# Mutating a nanobody against an ASCH domain

The nanobody covered a surface made mostly of loops, with a little strand, where basic side chains lay beside aromatic ones. That surface belongs to an ASCH domain-containing protein from Candidatus Yanofskybacteria, and the sequence used may be just one domain of it. All structures and binding outcomes here were computed, and none was measured.

Target: MKRLNFVDEALIPIILGKKRITIRKYREGSHDVTFAQILRAEFPCGLGLLIRVTNTPDKTPLKMLSQDTLERDGYANHEEALADLKNFYPYLTMESDVIAISFEPLGYSISFEDQPLIDARDVAFPAW

Starting nanobody: EVQLVESGGGLVQAGGSLRLSCVASGITFDDDALAWYRQPPGNERDWVATIDEDEVYYADSVKGRFTVSRDNAKNTLYLQMNSLEPEDTATYYCWDEEDHIWGQGTLVTVSS

Numbering runs sequentially along each chain, without an antibody scheme. At the start, the binder's Asp52, Glu97 and Glu98 formed salt bridges to the target's Lys25 and Arg27, while its Trp47, Thr50 and Tyr57 gathered around the target's Tyr91. Each design was one binder mutation made on the template, meaning the best design up to that point.

## H100F

His100, in CDR3, only grazed the target's Asn5, Ile118 and Ala124. With phenylalanine there, predicted binding was stronger, and this design became the template. The nanobody settled into a different position, with the new ring against the target's Asn5, Phe6, Val7 and Arg24. A nonpolar ring probably suited Phe6 and Val7 better than the more polar imidazole.

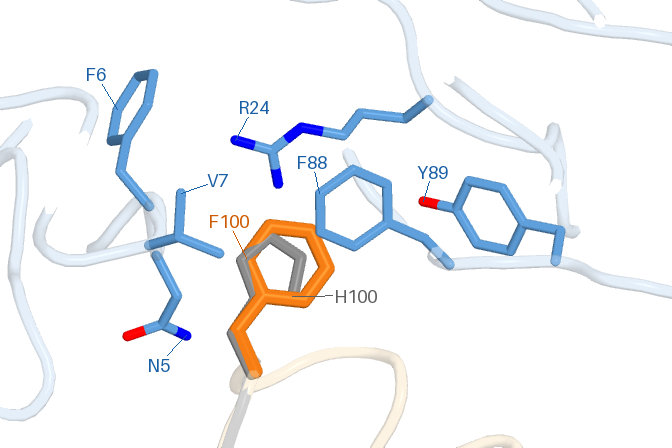
H100F near target Asn5, Phe6, Val7, Arg24, Phe88 and Tyr89, with the old binder laid onto the new pose, the old side chain gray, the new one orange and target residues blue. These views use one predicted model apiece and draw its polar contacts as dashes; only those that persist from model to model count as bonds in the text.

## Y57N

Tyr57, in CDR2, rested against the target's Tyr91. Asparagine left the score about level, so the template stayed. The smaller residue still reached Tyr91, suggesting that this contact did not need a ring. Elsewhere, gains and losses may have cancelled: the binder's Trp95 engaged target Phe88 and its Asp99 backbone bonded to Asn5, but Glu97 let go of Tyr91 and Asp52 fitted less closely against Arg27.

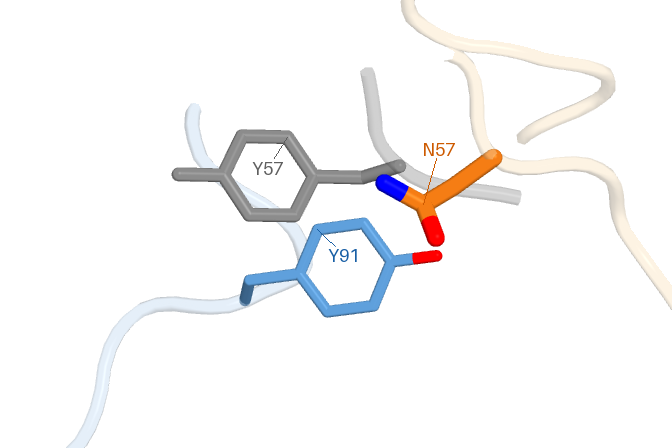
Y57N beside target Tyr91.

## D99Y

Asp99, in CDR3, made a hydrogen bond to the target's Asn5. Swapping it for tyrosine made no appreciable difference to predicted binding, and the mutation was dropped. The ring merely brushed target Asn5 and Pro44, and binder Asp52 again loosened against Arg27. The hydrogen bond seemed dispensable, and the added bulk found little to lie on.

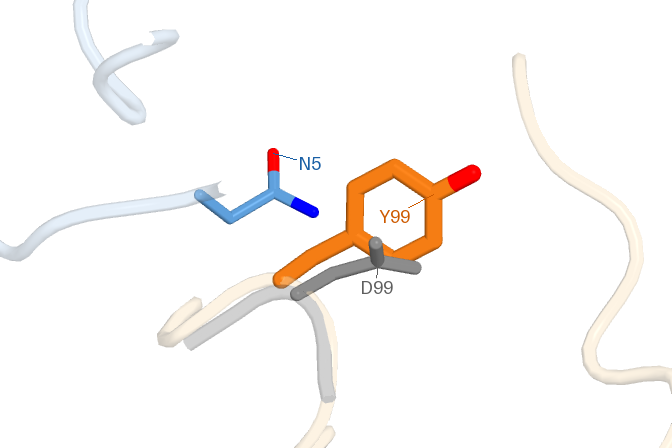
D99Y beside target Asn5.

## D31F

Asp31, in CDR1, was hydrogen-bonded through the backbone to the target's Arg27. The phenylalanine design was expected to be a stronger binder and took over as the template. Yet Phe31 itself made no consistent contact. The gains came elsewhere, as binder Ala33 closed onto Arg27, Glu97 formed a salt bridge with it, and Trp95 met target Phe88. The effect may have been indirect, perhaps through the seating of CDR1.

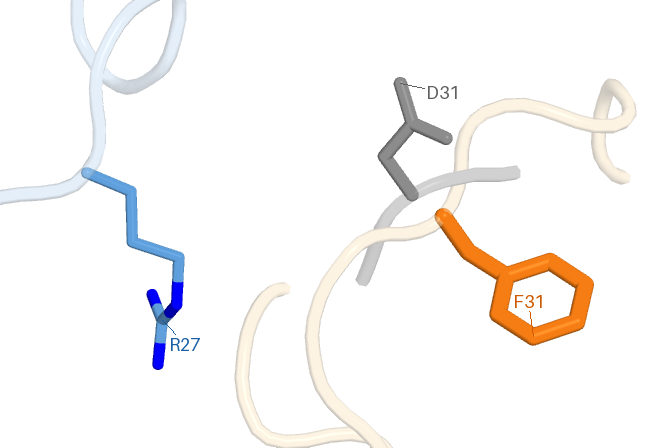
D31F beside target Arg27.

## F100E

The binder's Phe100 now lay against target Asn5, Phe6, Val7, Arg24 and Phe88. Glutamate in its place was inferior by the score and was not kept. The nanobody moved, leaving Glu100 hydrogen-bonded to Asn5 and touching Ala124. Binder Glu97 gained a salt bridge to Lys25 but drew back from Tyr91, while Ala33 and Trp95 lost their contacts. A carboxylate was probably a poor partner for the largely nonpolar patch that the ring had covered.

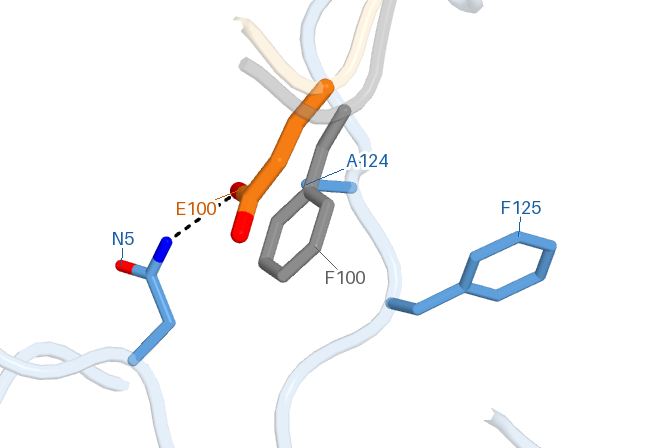
F100E with target Asn5, Ala124 and Phe125, the old binder laid onto the new pose.

## E97F

Glu97, in CDR3, lay against the target's Arg27, Tyr89 and Tyr91, with a salt bridge to the arginine and a hydrogen bond to Tyr91. Predicted binding was far weaker with phenylalanine, and the template was unchanged. The variant could not be placed reliably, so its contacts were unknown. A ring can make neither polar interaction, and I suspect that mattered more than any stacking the tyrosines could offer.

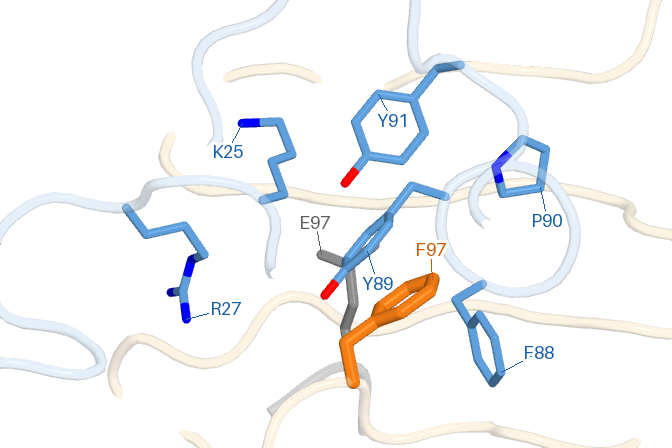
E97F with target Lys25, Arg27, Phe88, Tyr89, Pro90 and Tyr91.

## E98H

Next along CDR3, Glu98 leaned on the target's Arg27, formed a salt bridge with it, and hydrogen-bonded to target Ser30 and His31. The histidine design was expected to be a weaker binder and was set aside. His98 made only a glancing contact with Asn5. Without a negative charge, it presumably had little to hold it against the arginine's loop.

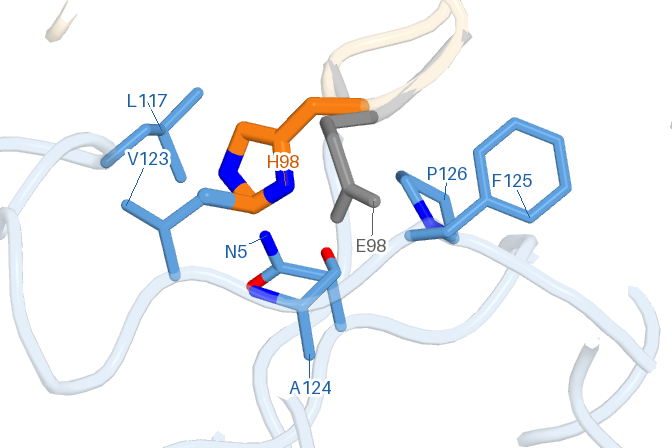
E98H with target Asn5, Leu117 and Val123 through Pro126, the old binder laid onto the new pose.

## D99T

Binder Asp99, still hydrogen-bonded to the target's Asn5, was changed to threonine. This design was superior by the score and became the template. Thr99 hardly reached Asn5 and Pro44, but the contacts around it rearranged. Binder Glu98 gained a backbone hydrogen bond to Asn5 while losing its bond to target His31, and Phe31 made a backbone bond to Arg27. Glu97 switched its salt bridge from Arg27 to Lys25 and lay less closely on Tyr91. Since tyrosine had also removed the charge without helping, threonine's small, branched shape may have favored a useful loop conformation.

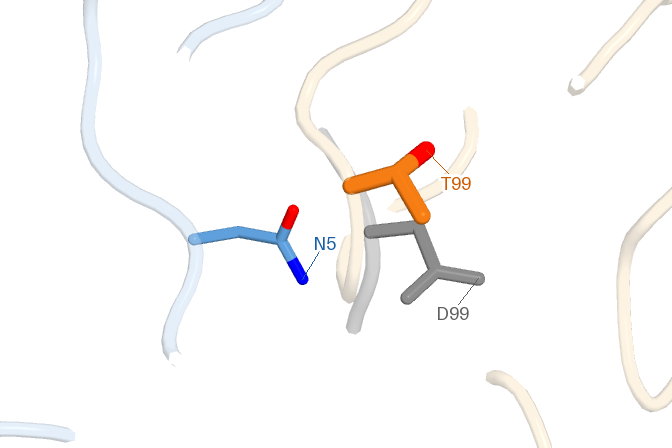
D99T beside target Asn5.

## D52Y

Asp52, in CDR2, formed salt bridges to both Lys25 and Arg27 of the target and sat close against the arginine. Tyrosine scored far below the template and was discarded. It still touched Arg27, but the salt bridges were gone. This basic pair apparently called for a compact negative group, and a bulky neutral ring was no substitute.

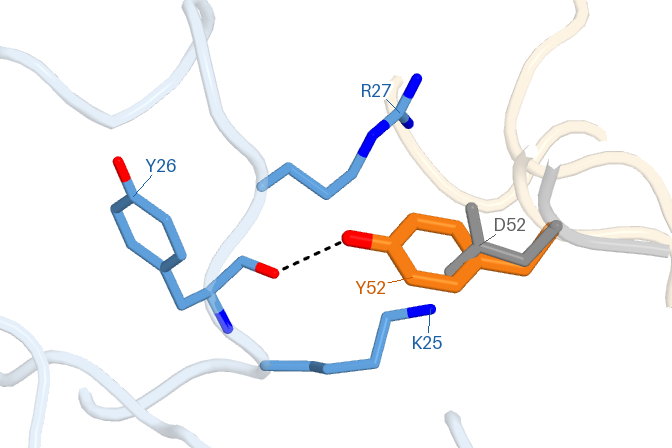
D52Y with target Lys25, Tyr26 and Arg27.

## F31Y

By now the binder's Phe31 lay along target Gly29 and Ser30, with its backbone bond to Arg27. Adding a hydroxyl left predicted binding essentially unchanged, and phenylalanine was retained. Tyr31 kept the backbone bond, leaned on Arg27, and added hydrogen bonds to the Glu28 backbone and to both the backbone and side chain of Ser30. Such bonds may simply have replaced ones to water, leaving either ring about equally suitable.

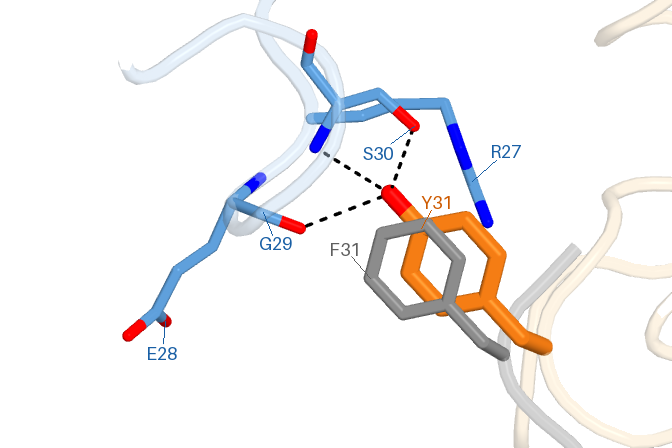
F31Y with target Arg27, Glu28, Gly29 and Ser30.

## F100D

In this template, binder Phe100 covered the target's Asn5, Phe6, Val7 and Phe88. With aspartate, the design was expected to be a far weaker binder, and it went no further. No trustworthy arrangement of the complex emerged. As with glutamate, the likely trouble was the exchange of a large nonpolar surface for a charge that is costly to bury.

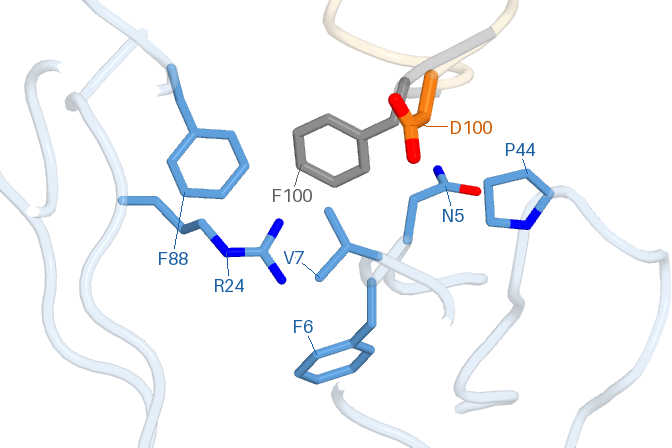
F100D with target Asn5, Phe6, Val7, Arg24, Pro44 and Phe88, the variant laid onto the earlier design's pose.

## Y57M

Binder Tyr57, still against the target's Tyr91, was replaced by methionine. The score hardly moved, and the template stood. Met57 kept the contact, so a flexible nonpolar chain seemed to serve about as well as the ring.

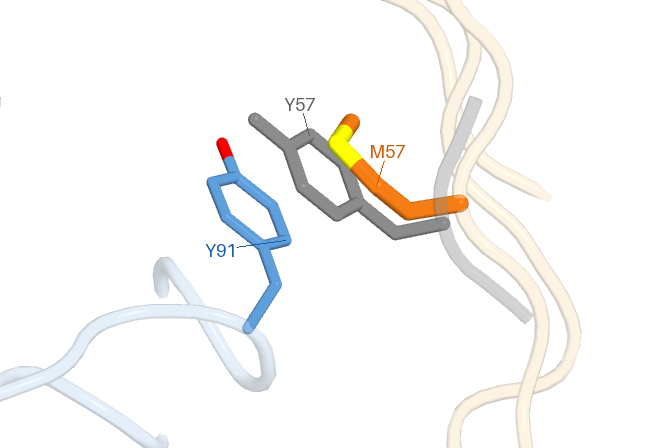
Y57M beside target Tyr91.

## F100Q

Glutamine, polar but uncharged, replaced binder Phe100 and its contacts with target Asn5, Phe6, Val7 and Phe88. Predicted binding was much weaker, so phenylalanine stayed. Gln100 found no lasting partner, and the nanobody was displaced, its Trp95 leaving Phe88 and its Trp102 meeting target Phe125. Charge alone therefore seemed not to explain the acidic variants, and the missing ring was the likelier common cause.

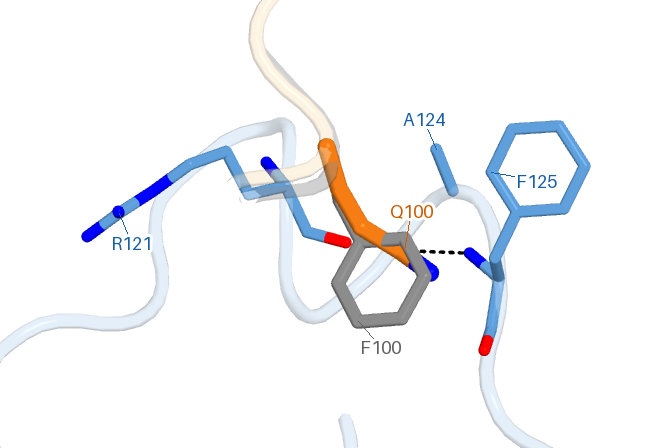
F100Q with target Arg121, Ala124 and Phe125, the old binder laid onto the new pose.

## F100G

Glycine removed the Phe100 side chain from the target's Asn5, Phe6, Val7 and Phe88 altogether. The design was far inferior by the score and was not carried forward. The binder again changed position, with Gly100 just skimming target Phe125. Its Phe31 came against Arg27, but Trp95 lost Phe88. This suggested that the ring had helped hold the nanobody in place, although glycine's flexibility could also have contributed.

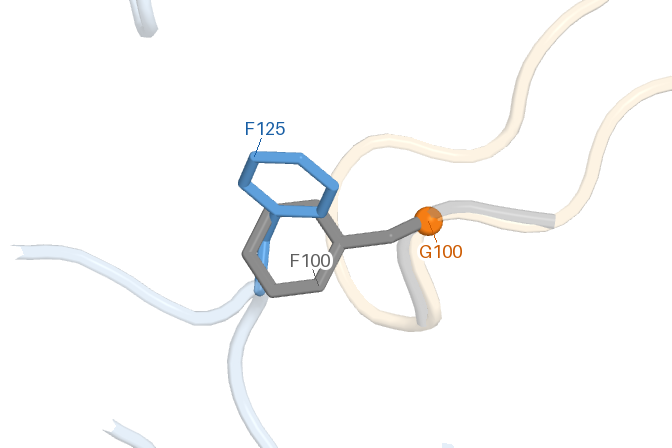
F100G with target Phe125, the old binder laid onto the new pose.

## T50Y

Thr50, in CDR2, sat against the target's Tyr91. Tyrosine here made predicted binding far weaker, and threonine was kept. The modelled complex was too uncertain to read contacts from. Crowding is a plausible explanation, because the binder's Trp47, Tyr57 and Glu97 already surrounded Tyr91 and may have left no room for another ring.

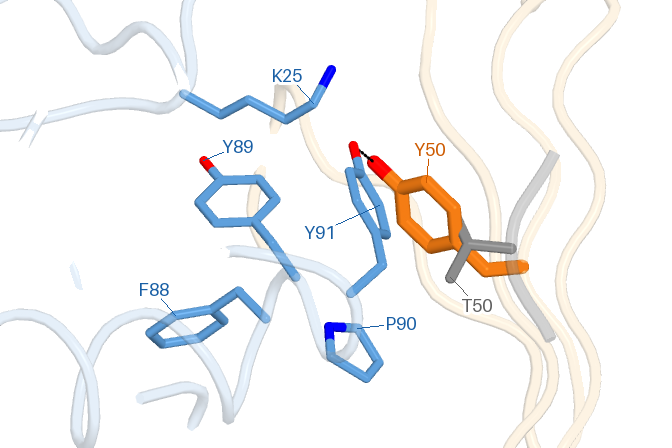
T50Y with target Lys25, Phe88, Tyr89, Pro90 and Tyr91.

## Y57F

This mutation took the hydroxyl off binder Tyr57, where it lay against target Tyr91. The design was expected to bind about as well as the template and did not replace it. Phe57 held the same contact. Together with asparagine and methionine, it pointed to a tolerant position that needed neither hydroxyl nor ring.

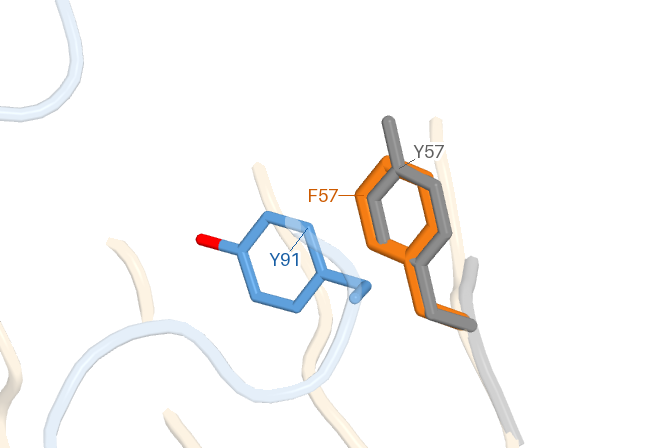
Y57F beside target Tyr91.

## The final design: H100F, D31F and D99T

The best design overall carried H100F, D31F and D99T. Its predicted binding was far stronger than that of the starting nanobody, although the interface was modelled with only moderate confidence.

Final nanobody: EVQLVESGGGLVQAGGSLRLSCVASGITFDFDALAWYRQPPGNERDWVATIDEDEVYYADSVKGRFTVSRDNAKNTLYLQMNSLEPEDTATYYCWDEETFIWGQGTLVTVSS

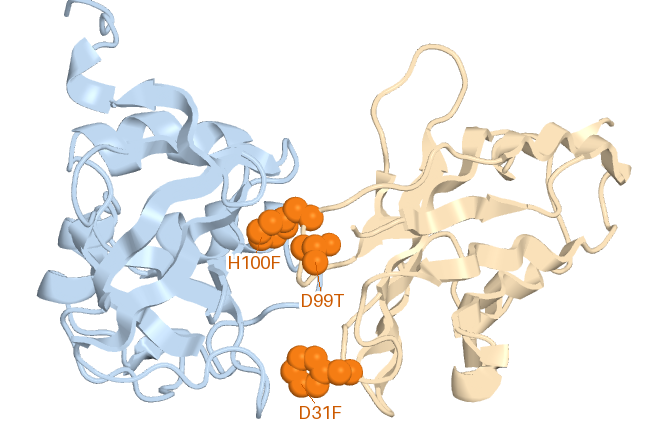
The whole final complex, with the target pale blue, the binder pale orange and the side chains that differ from the start as orange spheres.

## What this target wants from a binder

The predictions favored a nonpolar anchor alongside a set of acidic side chains. The anchor was phenylalanine at binder position 100, against the target's Asn5, Phe6, Val7 and Phe88, with binder Trp95 also on Phe88. The acids were Asp52, reaching target Lys25 and Arg27, Glu97, reaching Lys25 and Tyr91, and Glu98, reaching Arg27 and Ser30. Each acid was tested against only one replacement, so the need for charge remains an inference.

Around that core, the predictions preferred an aromatic residue at binder position 31 and threonine at 99, both possibly acting indirectly. Position 57 accepted every residue tried. Trp47, against the target's Pro90 and Tyr91, was never varied, nor were Ala33, Trp95 and Ile101. Judging by the computed outcomes, the things to avoid were a polar side chain or glycine at 100, a ring in place of the acids at 52, 97 or 98, and a bulky residue in place of the small threonine at 50.